Designing a minibinder against a response regulatory domain

A phenylalanine sits on a helix of the target, a response regulatory domain-containing protein from Pseudomonadota, with leucine, isoleucine and several acidic residues nearby. The binder is a helical miniprotein of 88 residues.

Target sequence: MNKVFKLLKFLIVEDNFLIAIDLEAQLLDMGHDVIGIATTAPAAIAMASVAKPDVAIIDLQLAEGTRGQDAAIALWQDFGVPSIIVSGSLHQVTDSEKSAMAPLAMLSKPLMPGELRRAINTAGRSASPGRD

Starting binder sequence: SPERRRQVREARRVLARLVEALDADETDTPSEESIDALVELRMILAAAMGLGLRNRRGRIREVVEGMTVKQMRRQAELHEEMIEELDQ

Predicted structure:
Amino acid sequence: MNKVFKLLKFLIVEDNFLIAIDLEAQLLDMGHDVIGIATTAPAAIAMASVAKPDVAIIDLQLAEGTRGQDAAIALWQDFGVPSIIVSGSLHQVTDSEKSAMAPLAMLSKPLMPGELRRAINTAGRSASPGRD
Amino acid sequence: SPERRRQVREARRVLARLVEALDADETDTPSEESIDALVELRMILAAAMGLGLRNRRGRIREVVEGMTVKQMRRQAELHEEMIEELDQ
């Protein structure tokens, strides 16, 4: 069944607010909602525990030396919140981390026009019944 | 390009203004000077990077107004790195 017009709630986890606002703008233009922007892994986990997003968009390098991998793993394992990973350093993700994050997609920065939209649409189109 | 060099020079000037304003703040509550400078810097960088944020100044200001001085210093560091990449 197609989820036409389904509004999803996104958490953005990115310590560069200019990049985060750009991601926010793209999600809003797709008809989705953004529940917040977190700049550290602990902040992302705290926000997810309260606001319960449907999906997180996570940069792997975050503020205060915290790691996006840790946020993605915790969100998935503790709250069932899947993640789309956006990073300039995807090659540094280990196979163990990728398995633990179970990401919906892993996208390289800089994103091409429409790339985020396609990743979200592909994730929603997988025939797999929701882990969400 | 000449446009890129102009944008880099302007961004550096505004970044310096931001740092001076942040250095004058003795509490974690940013001054209007700090807020104005960071908003201006972000608009310059968004244009230089080709981000589609021209009509999002109000949202950018809203986010900046919610920041502490500590958060603004972190943003200044990140934006300095962006300027260096543009200046390469």

All structures and outcomes here are computed predictions, untested by experiment. Each round makes one or more replacements in the current lead, the best design so far. Residues belong to the binder unless described as the target's.

Q: What happens on changing isoleucine 60 to methionine, methionine 67 to isoleucine and glutamine 75 to methionine?

A: The trio is predicted to diminish binding sharply, leaving the binder's placement uncertain. Ile60 in helix 3 rests against target Ile21, and loop residue Met67 against target Phe17. Gln75 in helix 4 hydrogen-bonds to the backbone of target Asp15 and Phe17. Methionine cannot reproduce those bonds, a plausible cost, though no single replacement can be blamed.

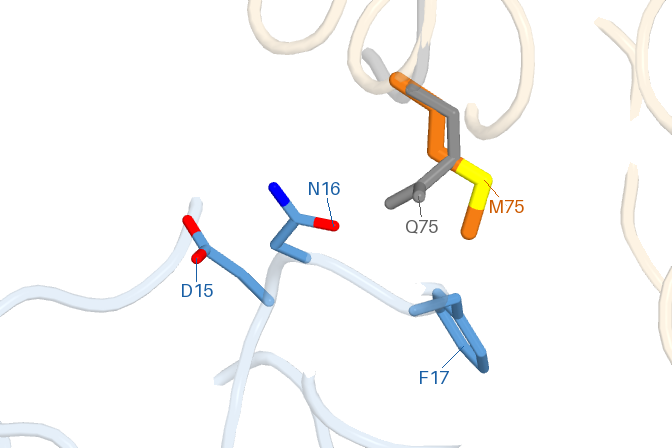
Glutamine 75 to methionine is overlaid on the earlier pose, with the old side chain gray, the new one orange and target Asp15, Asn16 and Phe17 blue. Only one of the repeated predictions is pictured each time, with dashes for its possible hydrogen bonds; only those that persist from model to model count as bonds in the text.

Q: How does leucine 51 to methionine, in a loop, fare?

A: It is predicted to boost binding and becomes the current lead. Both side chains lie against target Leu18 and Asp22, so the contacts alone do not explain the gain. Unbranched, flexible methionine may fit that surface more comfortably.

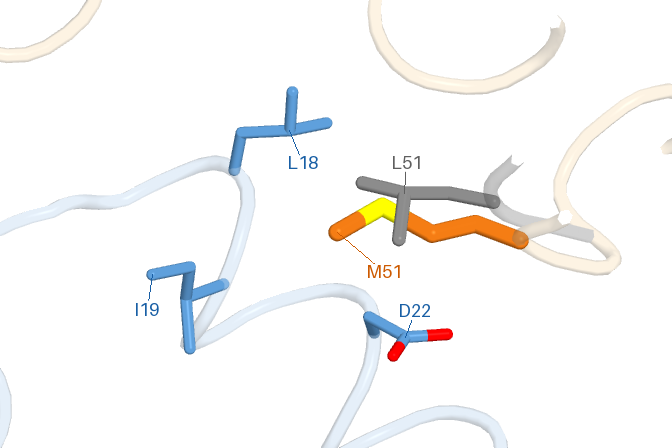
Leucine 51 to methionine is shown with target Leu18, Ile19 and Asp22.

Q: What about methionine 51 to lysine?

A: Predicted binding diminishes greatly, and no reliable complex emerges. Lysine could in principle pair with target Asp22, but this position also covers target Leu18, which probably prefers an uncharged neighbor.

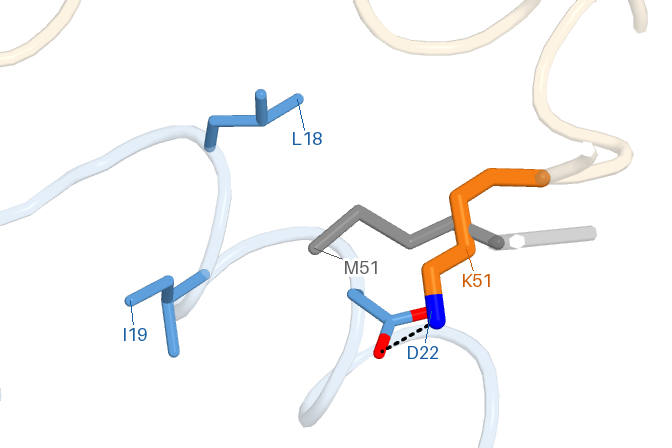
Methionine 51 to lysine is shown with target Leu18, Ile19 and Asp22.

Q: What does histidine 79 to leucine do in helix 4?

A: It is predicted to diminish binding severely. His79 leans on target Leu18, so leucine might seem a natural partner, yet the variant cannot be placed with confidence. The ring's shape or polarity may matter.

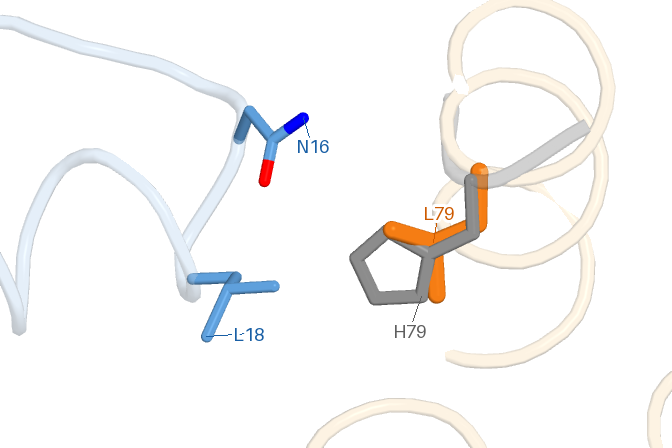
Histidine 79 to leucine is overlaid on the earlier pose near target Asn16 and Leu18.

Q: And arginine 59 to glycine, in helix 3?

A: Modelled binding diminishes steeply, with no settled arrangement. Arg59 forms a salt bridge with target Glu24. Glycine removes that charge pair and may also loosen the helix.

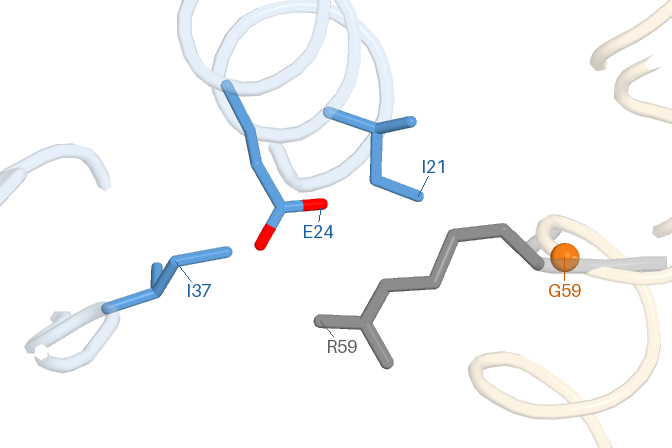
Arginine 59 to glycine is overlaid on the earlier pose near target Ile21, Glu24 and Ile37.

Q: What follows from leucine 45 to phenylalanine, arginine 56 to methionine and leucine 78 to phenylalanine?

A: Together they are predicted to diminish binding greatly. In the current lead, Leu45 meets target Leu18, Leu78 meets target Asp15 and Asn16, and loop residue Arg56 lies over target Ala25 while pairing with target Asp29. The variant's contacts are uncertain, but bulky rings or the missing salt bridge could be responsible.

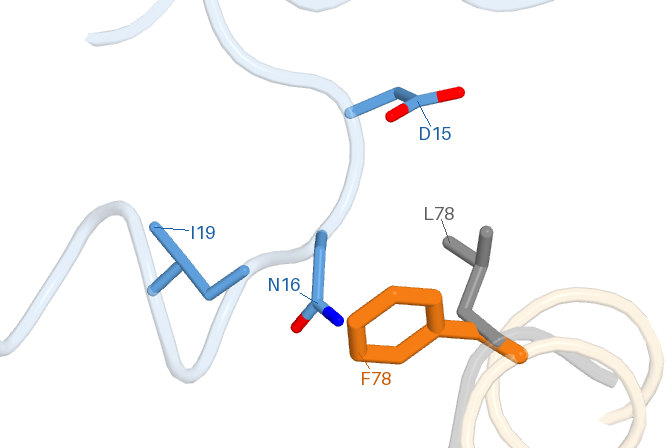
Leucine 78 to phenylalanine is overlaid on the earlier pose near target Asp15, Asn16 and Ile19.

Q: How do alanine 47 to glutamate, glutamate 65 to alanine and histidine 79 to leucine fare together?

A: Expected binding is much diminished, and the docking becomes unclear. Ala47 in helix 2 and Glu65 in helix 3 make no lasting target contact. The replacement at 79, beside target Leu18, is damaging alone and may suffice to explain this.

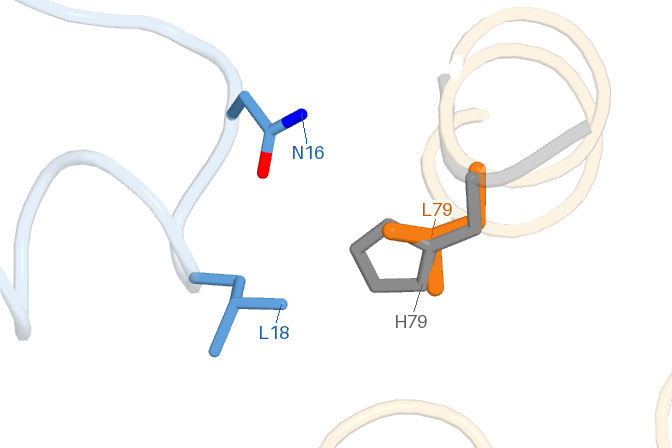
Histidine 79 to leucine is laid onto the earlier pose beside target Asn16 and Leu18.

Q: What does leucine 45 to methionine do in helix 2?

A: This is predicted to diminish binding sharply, leaving no dependable placement. Leu45 sits against target Leu18. Since methionine is also hydrophobic, leucine's branched shape may be what counts.

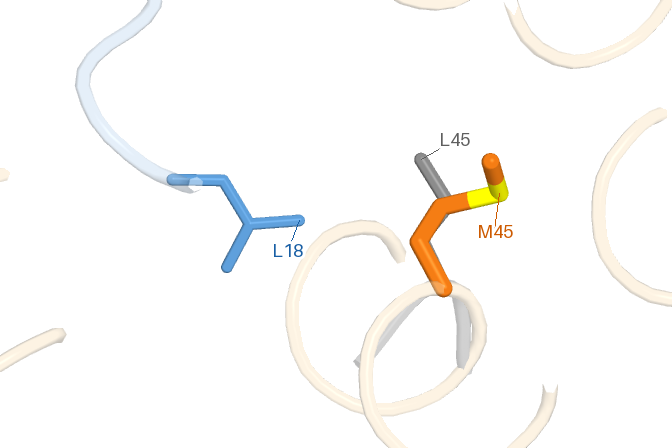
Leucine 45 to methionine is shown with target Leu18.

Q: What comes of glutamate 3 to arginine, aspartate 36 to glutamate and glutamine 71 to glutamate?

A: The set is predicted to boost binding, and all three join the current lead. These positions, in helices 1, 2 and 4, have no consistent contact with the target before or after. Elsewhere, His79 loses its packing against target Leu18. The contacts do not explain the gain.

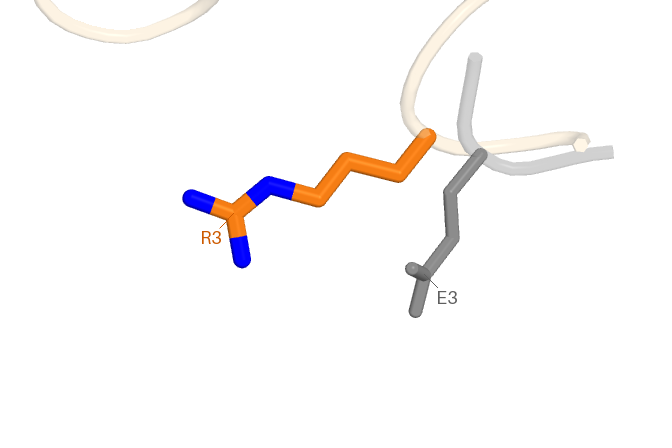
Glutamate 3 to arginine is shown, with no target residue near enough to draw.

Q: What about leucine 53 to tyrosine, arginine 56 to alanine and leucine 78 to glutamine?

A: Computed binding diminishes heavily, and the binder's position is unresolved. Loop residue Leu53 nestles against target Ile21 and Asp22, where tyrosine may be too large. Alanine forfeits the salt bridge to target Asp29, and glutamine makes the contact with target Asp15 and Asn16 polar. Any of these could contribute.

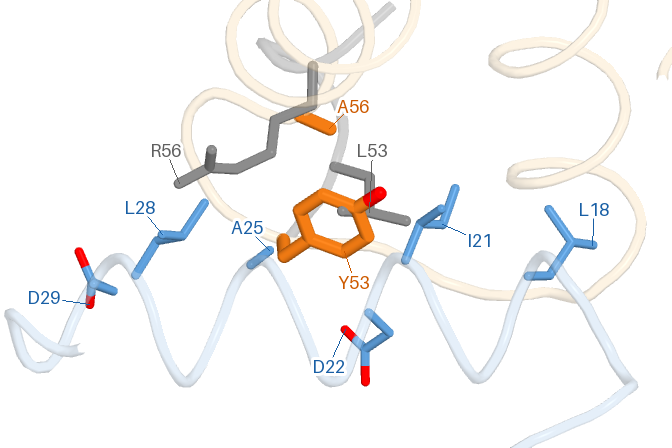
Leucine 53 to tyrosine and arginine 56 to alanine are shown with target Ile21, Asp22, Ala25 and Asp29.

Q: How does leucine 78 to methionine fare in helix 4?

A: It is predicted to diminish binding greatly, with no trustworthy bound structure. Leu78 lies against target Asp15 and Asn16, and its particular shape seems to matter even beside these polar residues.

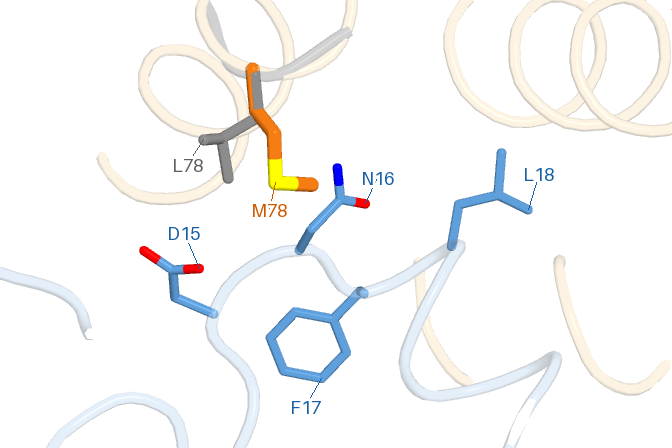
Leucine 78 to methionine is overlaid on the earlier pose near target Asp15, Asn16, Phe17 and Leu18.

Q: What happens with alanine 46 to methionine, arginine 59 to leucine and methionine 82 to tryptophan?

A: Predicted binding is severely diminished, and the new contacts cannot be read. Ala46 in helix 2 only grazes target Leu18, while Met82 in helix 4 rests against it. Enlarging both may crowd that residue, and leucine at 59 cannot keep the salt bridge to target Glu24.

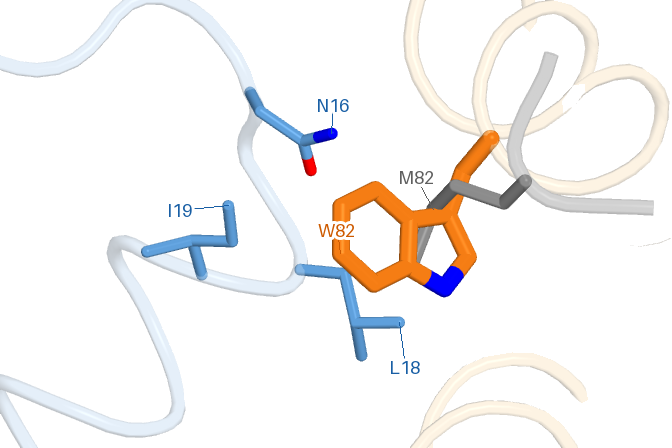
Methionine 82 to tryptophan is shown with target Asn16, Leu18 and Ile19.

Q: And methionine 51 to serine, arginine 74 to alanine and histidine 79 to tyrosine?

A: These are predicted to diminish binding steeply, leaving the complex ill defined. Serine offers less surface to target Leu18 and Asp22, and alanine removes the salt bridge from Arg74 in helix 4 to target Asp15. Tyrosine enlarges a residue that now just brushes target Asn16 and Leu18. Their effects cannot be separated.

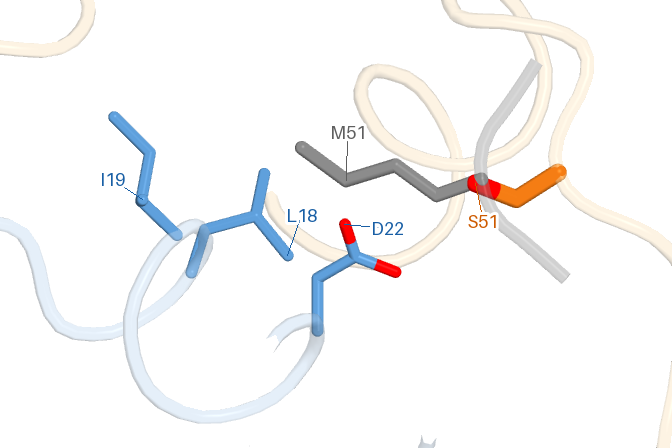
Methionine 51 to serine is overlaid on the earlier pose near target Leu18, Ile19 and Asp22.

Q: What does leucine 45 to methionine do now that the current lead carries Arg3, Glu36 and Glu71?

A: Again it is predicted to diminish binding sharply, with no clear docking. The apparent preference for leucine against target Leu18 holds in both backgrounds.

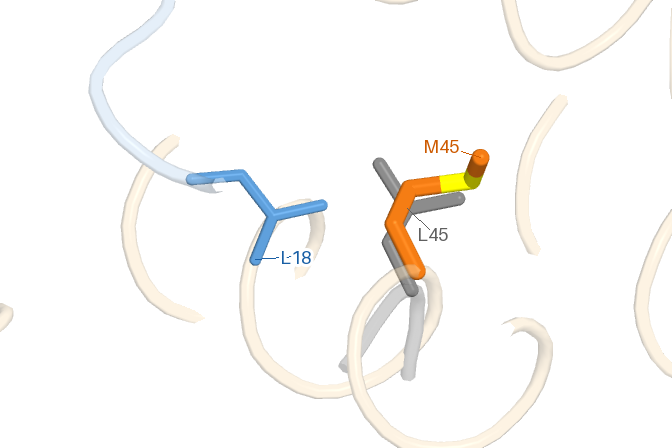
Leucine 45 to methionine appears beside target Leu18.

Q: What follows from leucine 45 to tryptophan, valine 63 to threonine and histidine 79 to leucine?

A: Modelled binding diminishes greatly, and the binder's orientation is in doubt. Val63 in helix 3 touches target Phe17 and Ile21, a greasy setting that may not suit threonine's hydroxyl. The other two replacements alter positions near target Leu18 that are sensitive on their own, so the cause is open.

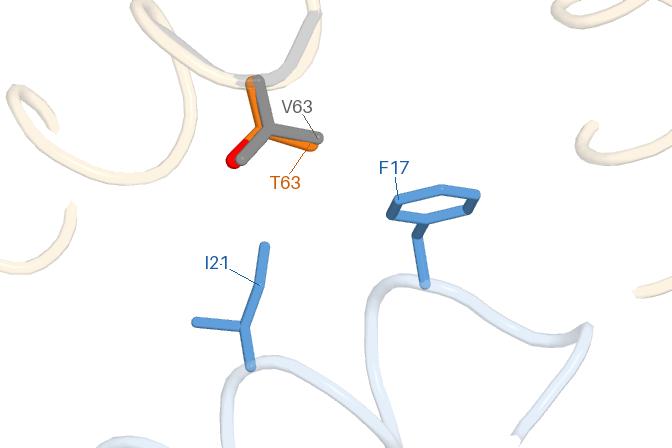
Valine 63 to threonine is overlaid on the earlier pose near target Phe17 and Ile21.

Q: How does arginine 42 to methionine fare in helix 2?

A: It is predicted to boost binding greatly and enters the current lead. Arg42 lies against target Phe17, whereas Met42 reaches both target Phe17 and Leu18. A nonpolar side chain probably suits this hydrophobic pair better than a charged one, which is costly to shield from water.

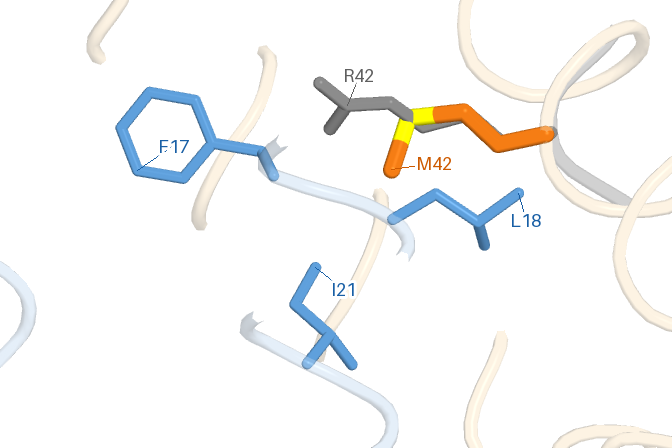
Arginine 42 to methionine is shown with target Phe17, Leu18 and Ile21.

Q: What about leucine 53 to isoleucine, in the loop?

A: Predicted binding is essentially unchanged, so the current lead keeps leucine. Both isomers contact target Ile21 and Asp22, suggesting that this spot tolerates a shift in branching.

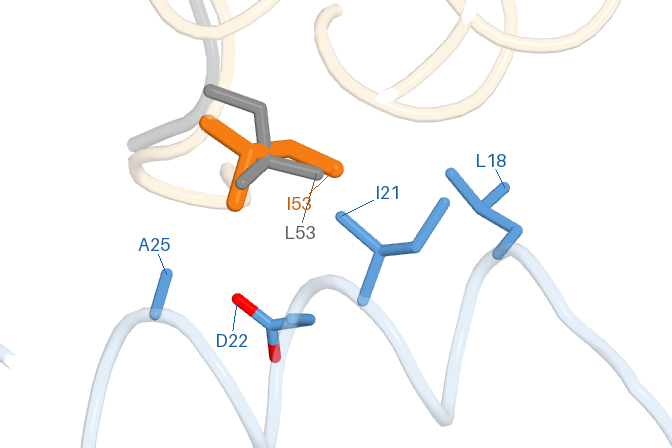
Leucine 53 to isoleucine is shown with target Leu18, Ile21, Asp22 and Ala25.

The best design overall carries Arg3, Glu36, Met42, Met51 and Glu71, and is predicted to bind far better than the starting design.

Final binder sequence: SPRRRRQVREARRVLARLVEALDADETDTPSEESIEALVELMMILAAAMGMGLRNRRGRIREVVEGMTVKEMRRQAELHEEMIEELDQ

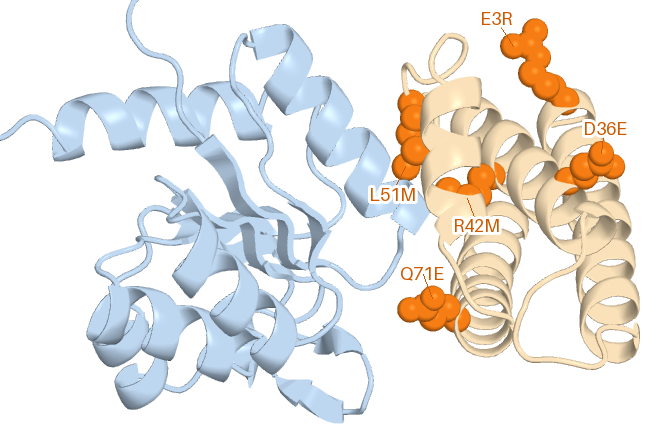
The final complex shows the target in pale blue and the binder in pale orange, with side chains that differ from the start as orange spheres.

The predictions favor a close-fitting nonpolar cover over target Phe17, Leu18 and Ile21. The binder supplies it through methionines at 42 and 51, leucine at 45, and leucine or isoleucine at 53, alongside Ile60, Val63, Met67 and Met82. Around it, Arg56, Arg59 and Arg74 pair with target Asp29, Glu24 and Asp15 respectively, Gln75 hydrogen-bonds to the target backbone, and Leu78 rests on target Asp15 and Asn16. Of these arginines and the glutamine, only Arg59 is tested alone.

The predictions argue against charged side chains like arginine at 42 or lysine at 51, and against methionine at 45 or 78, glycine at 59 and leucine at 79. Combinations that add bulky aromatic rings or remove salt bridges are also disfavored. This target appears to want hydrophobic side chains matched in shape to each position, bordered by positive partners for its acidic residues.